# Substitutions in a nanobody against Methanobrevibacter VapC

This site on the tRNA(fMet)-specific endonuclease VapC from Methanobrevibacter poses a problem of mixed chemistry. Its mostly helical surface places aromatic and aliphatic side chains among lysines and carboxylates, so a binder has to cover nonpolar groups without stranding charges away from water.

Target sequence: MIFLETSFIINFHVLKIQNHERSKEIWEDIEDKEMAISEMVIYETLTVLRKLNQNNKKLKEVHDFLVNSQNIKVFEDVIYYEKALKETFINPVGFFDNLSHVVMLANSIKEIASFDKDFDIFEDIKRIY

Starting nanobody: ELQLVESGGGLVQAGGSLTVSCAASGRSSPFLYMAWSRQAPGKERELVAGISMSGSTDYADTVKGRFTISRDNAKNTLYLQMNSLKPEDTAMYYCAAIFAVDYDEPEEYDYWGQGTQVTVSG

Predicted starting complex, target first:
């Protein structure tokens, strides 16, 4: 199972961004596997797409892709916020990075598709970039 | 490996009808946008019709009212029903698909099939 982080999802769905071509290569390697996102990834993706001037139709298409794809499982993450907060006090990366790591550990997910180098601090997971 | 495979092309008389289809292999996630493009001998490739995952459609002016695009998201299959066919509809028909939202031109599609030939005689 591969966790999909927001930077991967944005680069995959937006042509005119730095890592779009690389995100397509990664997708071809992982699309036949079970994939995972958390609720926070959905919220962050919609926020970033709006900041990239995408219209409502395009936001809805990406939202529906994330929640309706049969190979993408959506994990609840609000239940882990206290554990993620404690990890944030230990690990010098953002709260959302620590929350994603906690969700991955709780569900035995060892691989993350992400262009965010901050995930490299977690020795128990492998970043696909 | 993702592949787009067209089928259903052939020879048809002017005024006739034909359905072409395109299947995506090895996938469960639907494309955000799928399209039919065509290329006649000696001409540039042109977008004919497109359809979003939510079912919104776009048509070239030359095919409006004669062609109908549809898709089955569960099967990742794209269809083009072509009615009232004309000799100028003779072309290689290509299936195209994309996961991005900010495309504008035919060359911006990420995935292409090998094409299926449609020939309209008469």
């Amino acid at each position: 199972m591969i966790f999909l982080e927001t930077s991967f999802i944005i680069n995959f769905h937006v042509l005119k961004i730095q890592n779009h071509e690389r995100s397509k290569e990664i997708w071809e390697d992982i699309e036949d596997k079970e994939m995972a996102i958390s609720e926070m990834v959905i919220y962050e993706t919609l926020t970033v797409l709006r900041k990239l001037n995408q219209n409502n139709k395009k936001l809805k298409e990406v939202h529906d892709f994330l929640v309706n794809s049969q190979n993408i499982k959506v994990f609840e993450d609000v239940i882990y916020y206290e554990k993620a907060l404690k990890e944030t006090f230990i690990n010098p990366v953002g709260f959302f990075d620590n929350l994603s790591h906690v969700v991955m550990l709780a569900n035995s997910i060892k691989e993350i598709a992400s262009f965010d180098k901050d995930f490299d601090i977690f020795e128990d997971i492998k970043r696909i970039y | 490996e993702l592949q787009l495979v067209e089928s259903g092309g052939g020879l048809v008389q002017a005024g006739g009808s034909l359905t072409v289809s395109c299947a995506a292999s090895g996938r469960s996630s639907p494309f955000l946008y799928m399209a039919w493009s065509r290329q006649a001998p000696g001409k540039e490739r042109e977008l004919v019709a497109g359809i979003s995952m939510s079912g919104s459609t776009d048509y070239a002016d030359t095919v409006k009212g004669r062609f109908t695009i549809s898709r089955d998201n569960a099967k990742n299959t794209l269809y083009l029903q072509m009615n009232s066919l004309k000799p100028e509809d003779t072309a290689m028909y290509y299936c195209a698909a994309i996961f991005a939202v900010d495309y504008d031109e035919p060359e911006e599609y990420d995935y292409w099939g090998q094409g299926t030939q449609v020939t309209v005689s008469g």

All structures and binding outcomes here are computed, and none comes from an assay. Numbering is sequential along each chain, with no antibody scheme, and residues belong to the nanobody unless marked as the target's. Each candidate is made from, and compared with, the best design so far, called the baseline.

## I98->V/D110->E

In CDR3, I98 rests against target L15, while D110 hydrogen-bonds to target H20 and forms a salt bridge with target K24. Predicted binding is improved, and both substitutions enter the baseline.

V98 has no lasting target contact. E110 keeps both polar interactions and adds packing against target H20. Glutamate's longer reach may help, although the effects of the two changes cannot be separated.

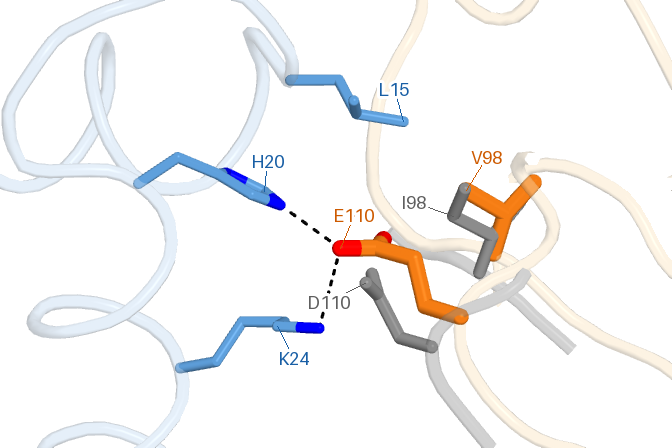
I98->V/D110->E near target L15, H20 and K24, with old side chains in gray, new ones in orange and target residues in blue. These views use one predicted model apiece and draw its polar contacts as dashes; a bond that most other predictions lack is treated as absent in the text.

## S52->R/A100->L

S52 in CDR2 touches target E61, and A100 in CDR3 lies against target V14 and L15. Enlarging both leaves predicted binding sharply reduced, so the baseline stays.

No reliable bound arrangement emerges. Arginine could in principle pair with the glutamate, but either larger side chain may crowd the interface.

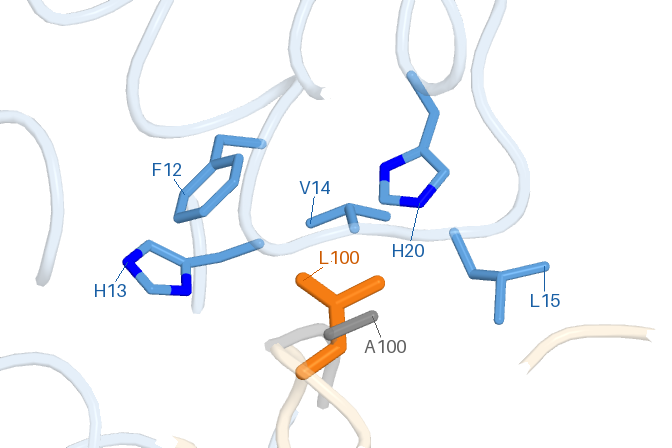
A100->L overlaid on the baseline pose, beside target H13, V14 and L15.

## V101->S/E108->G

V101 in CDR3 contacts target Q54 and K58, and its backbone hydrogen-bonds to target H13 and K58. E108 touches target L15 and pairs with target K16. Predicted binding is greatly reduced, and the pair is dropped.

The complex cannot be modelled with confidence. Losing valine's packing, losing the salt bridge or loosening the loop with glycine could each contribute.

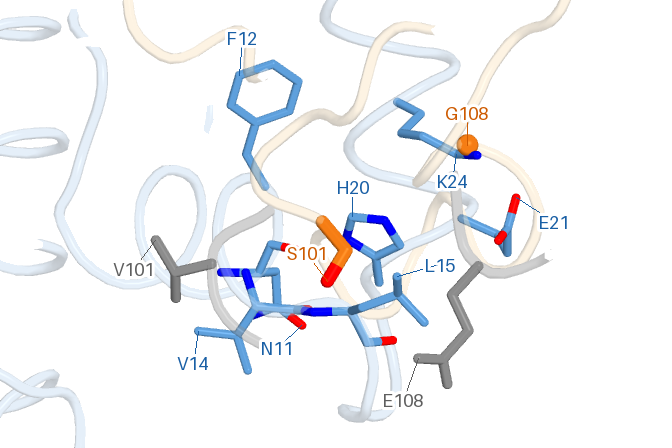
V101->S/E108->G placed on the baseline pose, with target V14, L15 and H20.

## M53->F

M53 in CDR2 lies against target D64 and F65. With phenylalanine here, predicted binding is greatly improved, and this candidate becomes the baseline.

F53 keeps both contacts and also reaches target N68. Elsewhere, S29 gains a hydrogen bond to target W27 and S54 meets target D64, while L32 loses touch with target H13. A rigid, flat ring probably covers this stretch of helix better than flexible methionine, and gives target F65 an aromatic partner.

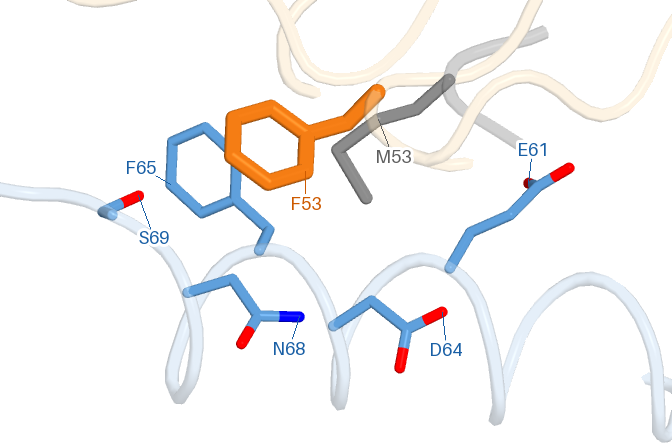
M53->F beside target D64, F65 and N68.

## S28->M

S28 in CDR1 only grazes target E31. Methionine gives reduced predicted binding and is not kept.

M28 reaches target W27, F65, N71 and I72, and P30 and L32 also gain packing. However, S29 loses its hydrogen bonds to target W27 and E31, along with its packing on that tryptophan. The loop appears to rearrange, giving up polar interactions worth more than the added nonpolar contact.

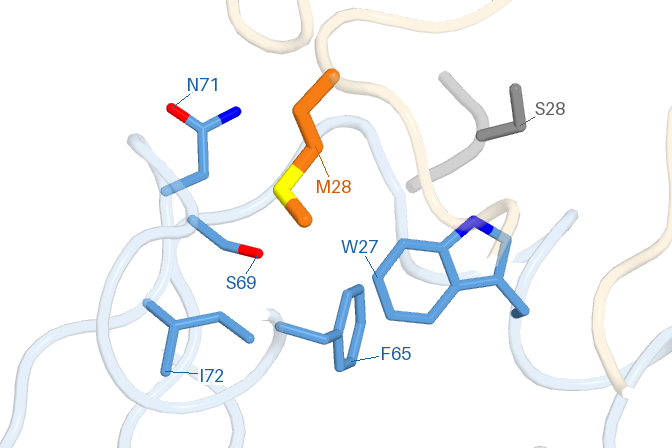
S28->M near target W27, F65, N71 and I72, with the old binder overlaid on the new pose.

## F53->K/S56->P

Within CDR2, F53 covers target D64, F65 and N68, whereas S56 just brushes target K57. Predicted binding is strongly reduced, and neither substitution is retained.

The binder has no dependable placement. Lysine might reach the aspartate but probably cannot replace the ring's packing, and proline may separately distort the loop.

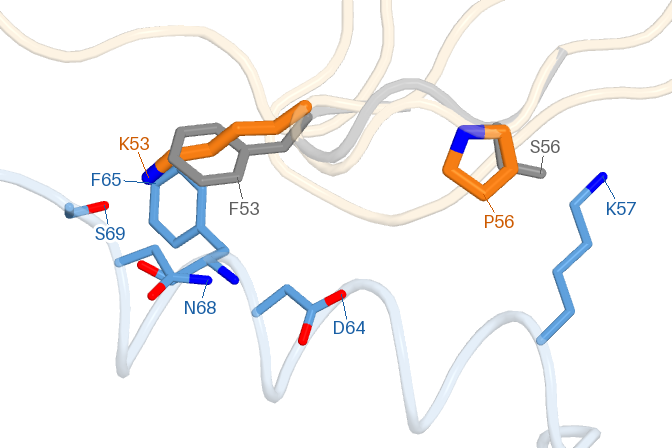
F53->K/S56->P laid over the baseline pose, with target K57, D64, F65 and N68.

## S29->I/A100->S

S29 in CDR1 hydrogen-bonds to target W27 and E31, and A100 fits against target H13, V14 and L15. This candidate's predicted binding is much reduced, leaving the baseline in place.

With no trustworthy complex, the explanation rests on chemistry. Isoleucine removes a hydroxyl from a hydrogen-bonding position, while serine adds one in a fairly nonpolar spot. Either could be costly.

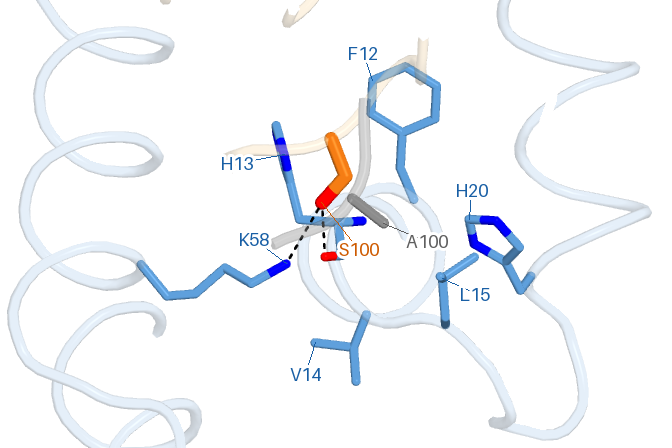
A100->S next to target H13, V14 and L15.

## F53->N/V101->S

F53 sits on target D64, F65 and N68, and the V101 side chain meets target Q54 and K58. Predicted binding is severely reduced, so both stay as they are.

No convincing binding mode is found. Both replacements are smaller and more polar, which likely removes useful packing from CDR2 and CDR3 at once.

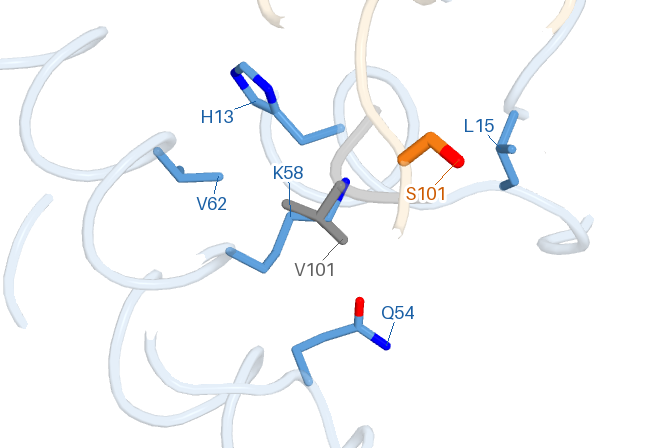
V101->S among target H13, Q54 and K58.

## Y33->W/E110->K

Y33 in CDR1 has only marginal contact with target E61. E110 touches target L15, hydrogen-bonds to target H20 and pairs with target K24, but also lies near the like charge of target E21. Predicted binding is greatly reduced, and the candidate is set aside.

Its bound geometry is uncertain. Lysine might suit target E21, yet would replace attraction to target K24 with repulsion. The bulkier tryptophan may also interfere.

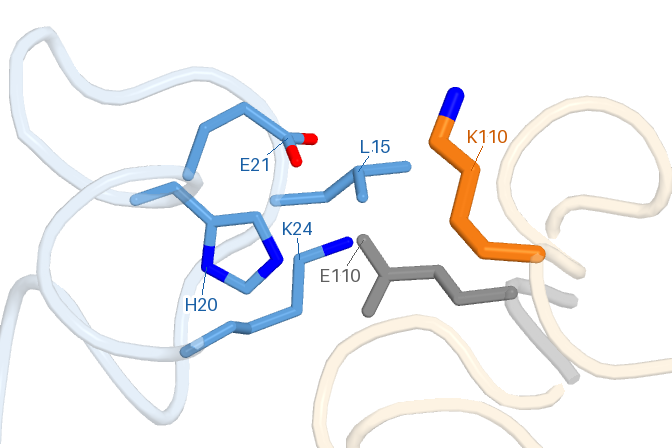
E110->K superimposed on the baseline pose, near target H20, E21 and K24.

## A100->L

Here A100, which nestles against target H13, V14 and L15, changes alone. Predicted binding is sharply reduced, and alanine stays.

Leucine is enough to leave the complex unresolved, so the earlier S52->R/A100->L result says little about arginine. The likely cause is space: a methyl group fits against this target loop, and a branched chain does not.

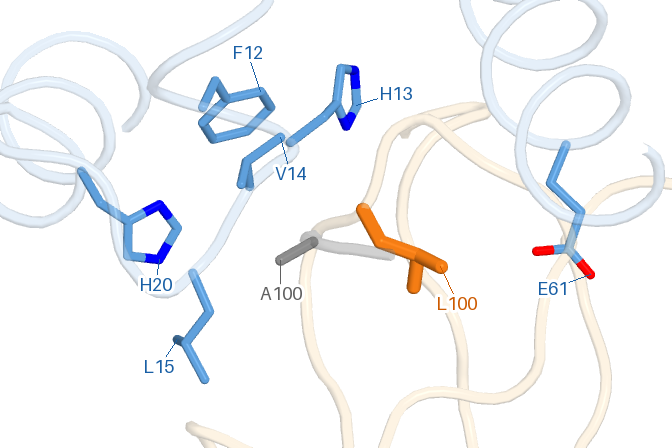
A100->L set on the baseline pose, with target F12, H13, V14 and L15.

## L32->W/V101->D

L32 in CDR1 contacts target E61, V62 and F65, while V101 lies against target Q54 and K58. The result is greatly reduced predicted binding, and the baseline holds.

No reliable structure shows whether aspartate pairs with the lysine. Putting a charge in valine's place probably carries a cost in lost hydration, and tryptophan may be too large for leucine's space.

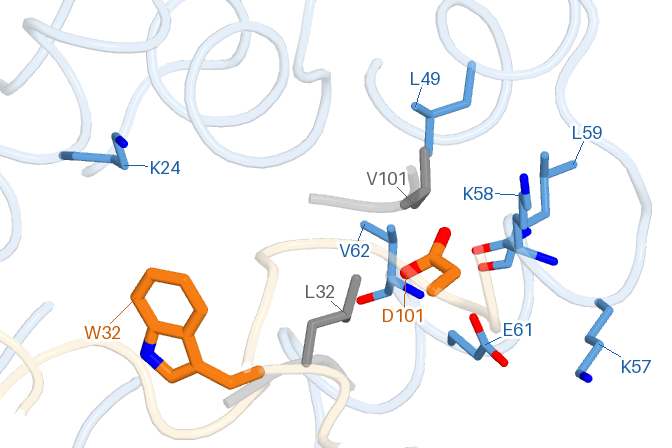
L32->W/V101->D overlaid on the baseline pose, near target K58, E61 and V62.

## F53->Y/A100->G

F53 contacts target D64, F65 and N68, and A100 contacts target H13, V14 and L15. Predicted binding is reduced, and neither change carries forward.

Y53 preserves the ring's contacts and adds a hydrogen bond to the backbone of target N68. G100 only skims target F12 and H13, while F99 loses target F65 and E110 loses target L15. This suggests that CDR3 seats less well without the methyl group, though a cost from tyrosine cannot be excluded.

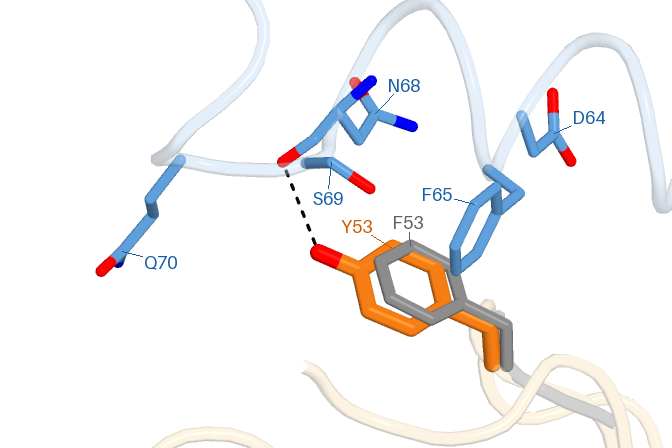
F53->Y alongside target D64, F65 and N68.

## D102->F/E110->L

D102 in CDR3 touches target L15 and hydrogen-bonds to its backbone, and E110 has polar partners in target H20 and K24. With both acids made hydrophobic, predicted binding is strongly reduced, and the pair is rejected.

The prediction settles on no clear complex. Neither new side chain can form those hydrogen bonds or the salt bridge, which plausibly outweighs any extra packing.

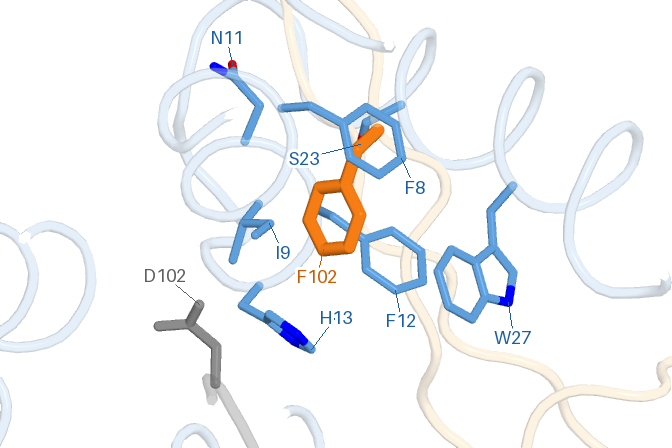
D102->F placed on the baseline pose, with target F12, H13 and W27.

## S29->I/F99->Y

S29 hydrogen-bonds to target W27 and E31. F99 in CDR3 sits among the rings of target F12, W27 and F65. Predicted binding is heavily reduced, so the baseline continues.

The new contacts cannot be assigned reliably. Tyrosine may bury an unpaired hydroxyl, but S29->I also appears in an earlier large loss and could account for this one.

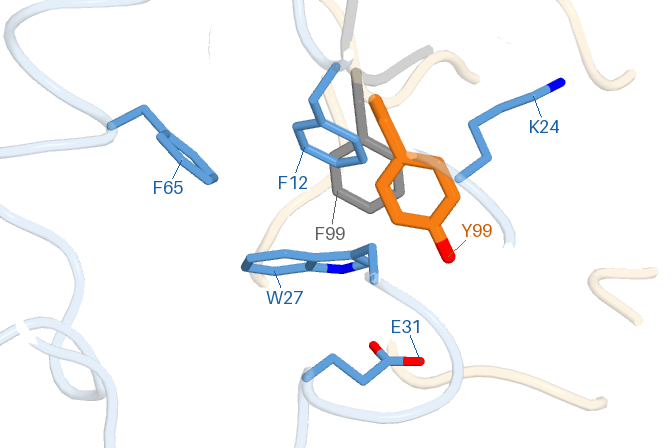
F99->Y among target F12, W27 and F65.

## V101->T/Y111->V

V101 packs against target Q54 and K58, while Y111, late in CDR3, scarcely reaches target K24. Predicted binding is greatly reduced, and both substitutions are discarded.

No credible pose results, and the old contacts do not readily explain so large a loss. Threonine keeps valine's shape but adds polarity, and Y111 may help support the loop.

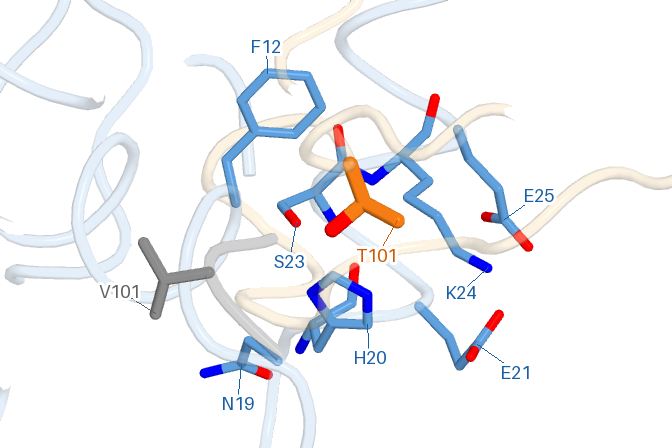
V101->T laid over the baseline pose, with target H20, E21 and K24.

## P106->V/E108->N

In CDR3, P106 has no persistent target contact and E108 touches target L15. Predicted binding is improved, making this the new baseline.

V106 still makes no steady contact, and N108 still touches target L15, so the contacts do not explain the gain. Altered loop geometry or the removal of a negative charge may be involved.

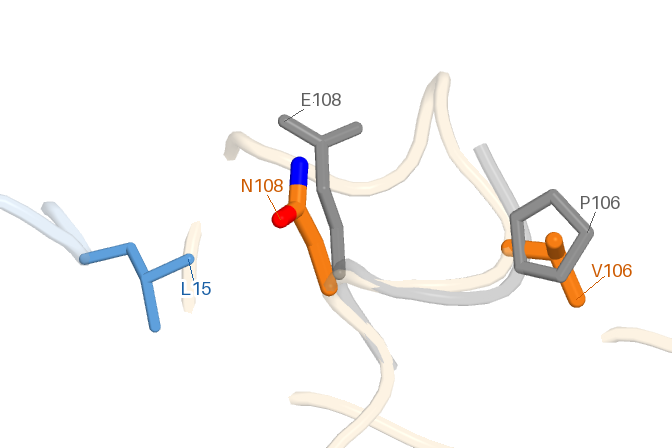
P106->V/E108->N with target L15.

## F99->W/Y111->R

F99 contacts target F12, W27 and F65, and Y111 lightly brushes target K24 and E28. Predicted binding is reduced, and the baseline is retained.

W99 keeps the backbone hydrogen bond to target H13 but trades target F65 for target K24. R111 forms a salt bridge with target E28 while approaching the like charge of target K24. E110 moves away from target E21 but loses packing on target L15 and H20. A poorer aromatic fit, repulsion or both may outweigh the new salt bridge.

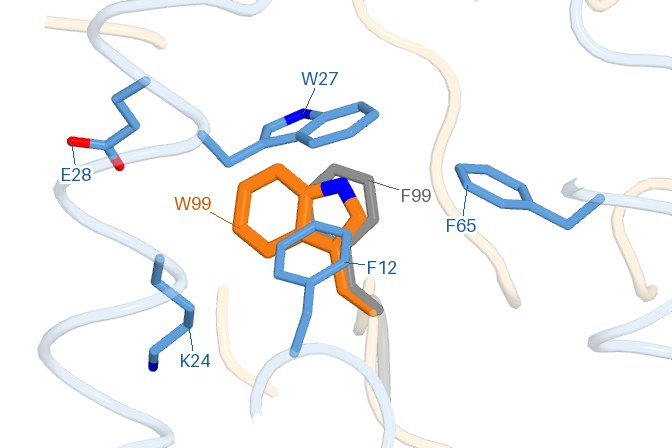
F99->W near target F12, K24, W27 and F65.

## V101->Y

V101 combines packing on target Q54 and K58 with backbone hydrogen bonds to target H13 and K58. With tyrosine as the only change, predicted binding is sharply reduced, and valine stays.

No well-defined complex is predicted. The ring is probably too large to let the backbone approach its partners.

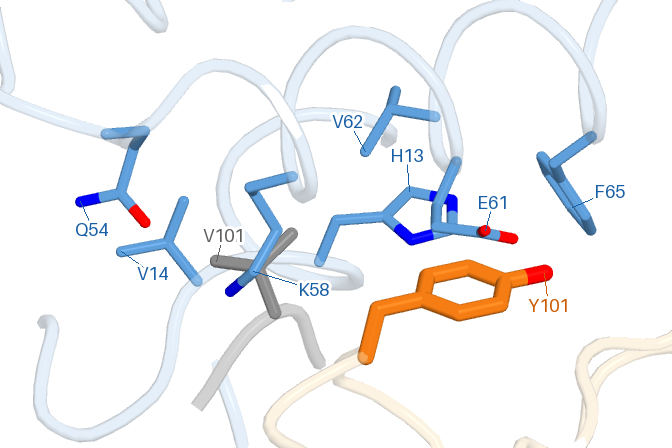
V101->Y beside target H13, Q54, K58 and V62.

## M53->F/I98->V/P106->V/E108->N/D110->E together

The best design overall carries these five substitutions. Its predicted binding is greatly improved over the start, and its interface is modelled with confidence.

Final nanobody: ELQLVESGGGLVQAGGSLTVSCAASGRSSPFLYMAWSRQAPGKERELVAGISFSGSTDYADTVKGRFTISRDNAKNTLYLQMNSLKPEDTAMYYCAAVFAVDYDEVENYEYWGQGTQVTVSG

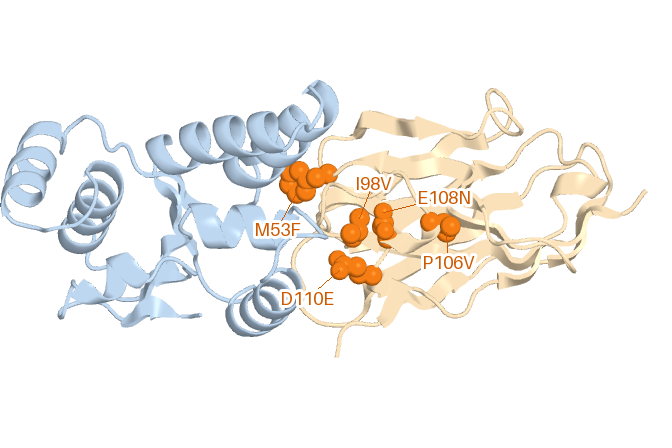
The whole final complex, with the target in pale blue, the binder in pale orange and side chains that differ from the start as orange spheres.

## What this target wants from a binder

The predictions favor aromatic packing around target F65, with F53 covering target D64, F65 and N68, F99 meeting target F12, W27 and F65, and L32 alongside. Phenylalanine at 53 is the only gain traced to a single substitution.

Along target H13 to L15, they favor compact nonpolar residues, A100 and V101, which appear to let the CDR3 backbone hydrogen-bond to the target. Leucine at 100 and tyrosine at 101 each greatly reduce predicted binding alone. Smaller or more polar replacements also fare poorly, though they appear only in pairs.

Around this core, the favored design matches polar groups: S29 with target W27 and E31, D102 with the backbone of target L15, and E110 with target H20 and K24. D58 and D104 pair with target K57 and K58, and S54 and Y103 hydrogen-bond to target D64 and E61, respectively, although no candidate tests those four positions. V106 and N108 are favored as a pair, for reasons that remain unclear.

The predictions argue against bulk at 100 and 101 and, less directly, against losing the ring at 53 or replacing the polar partners with hydrophobic or oppositely charged residues. They also discourage adding contacts that displace existing hydrogen bonds or packing.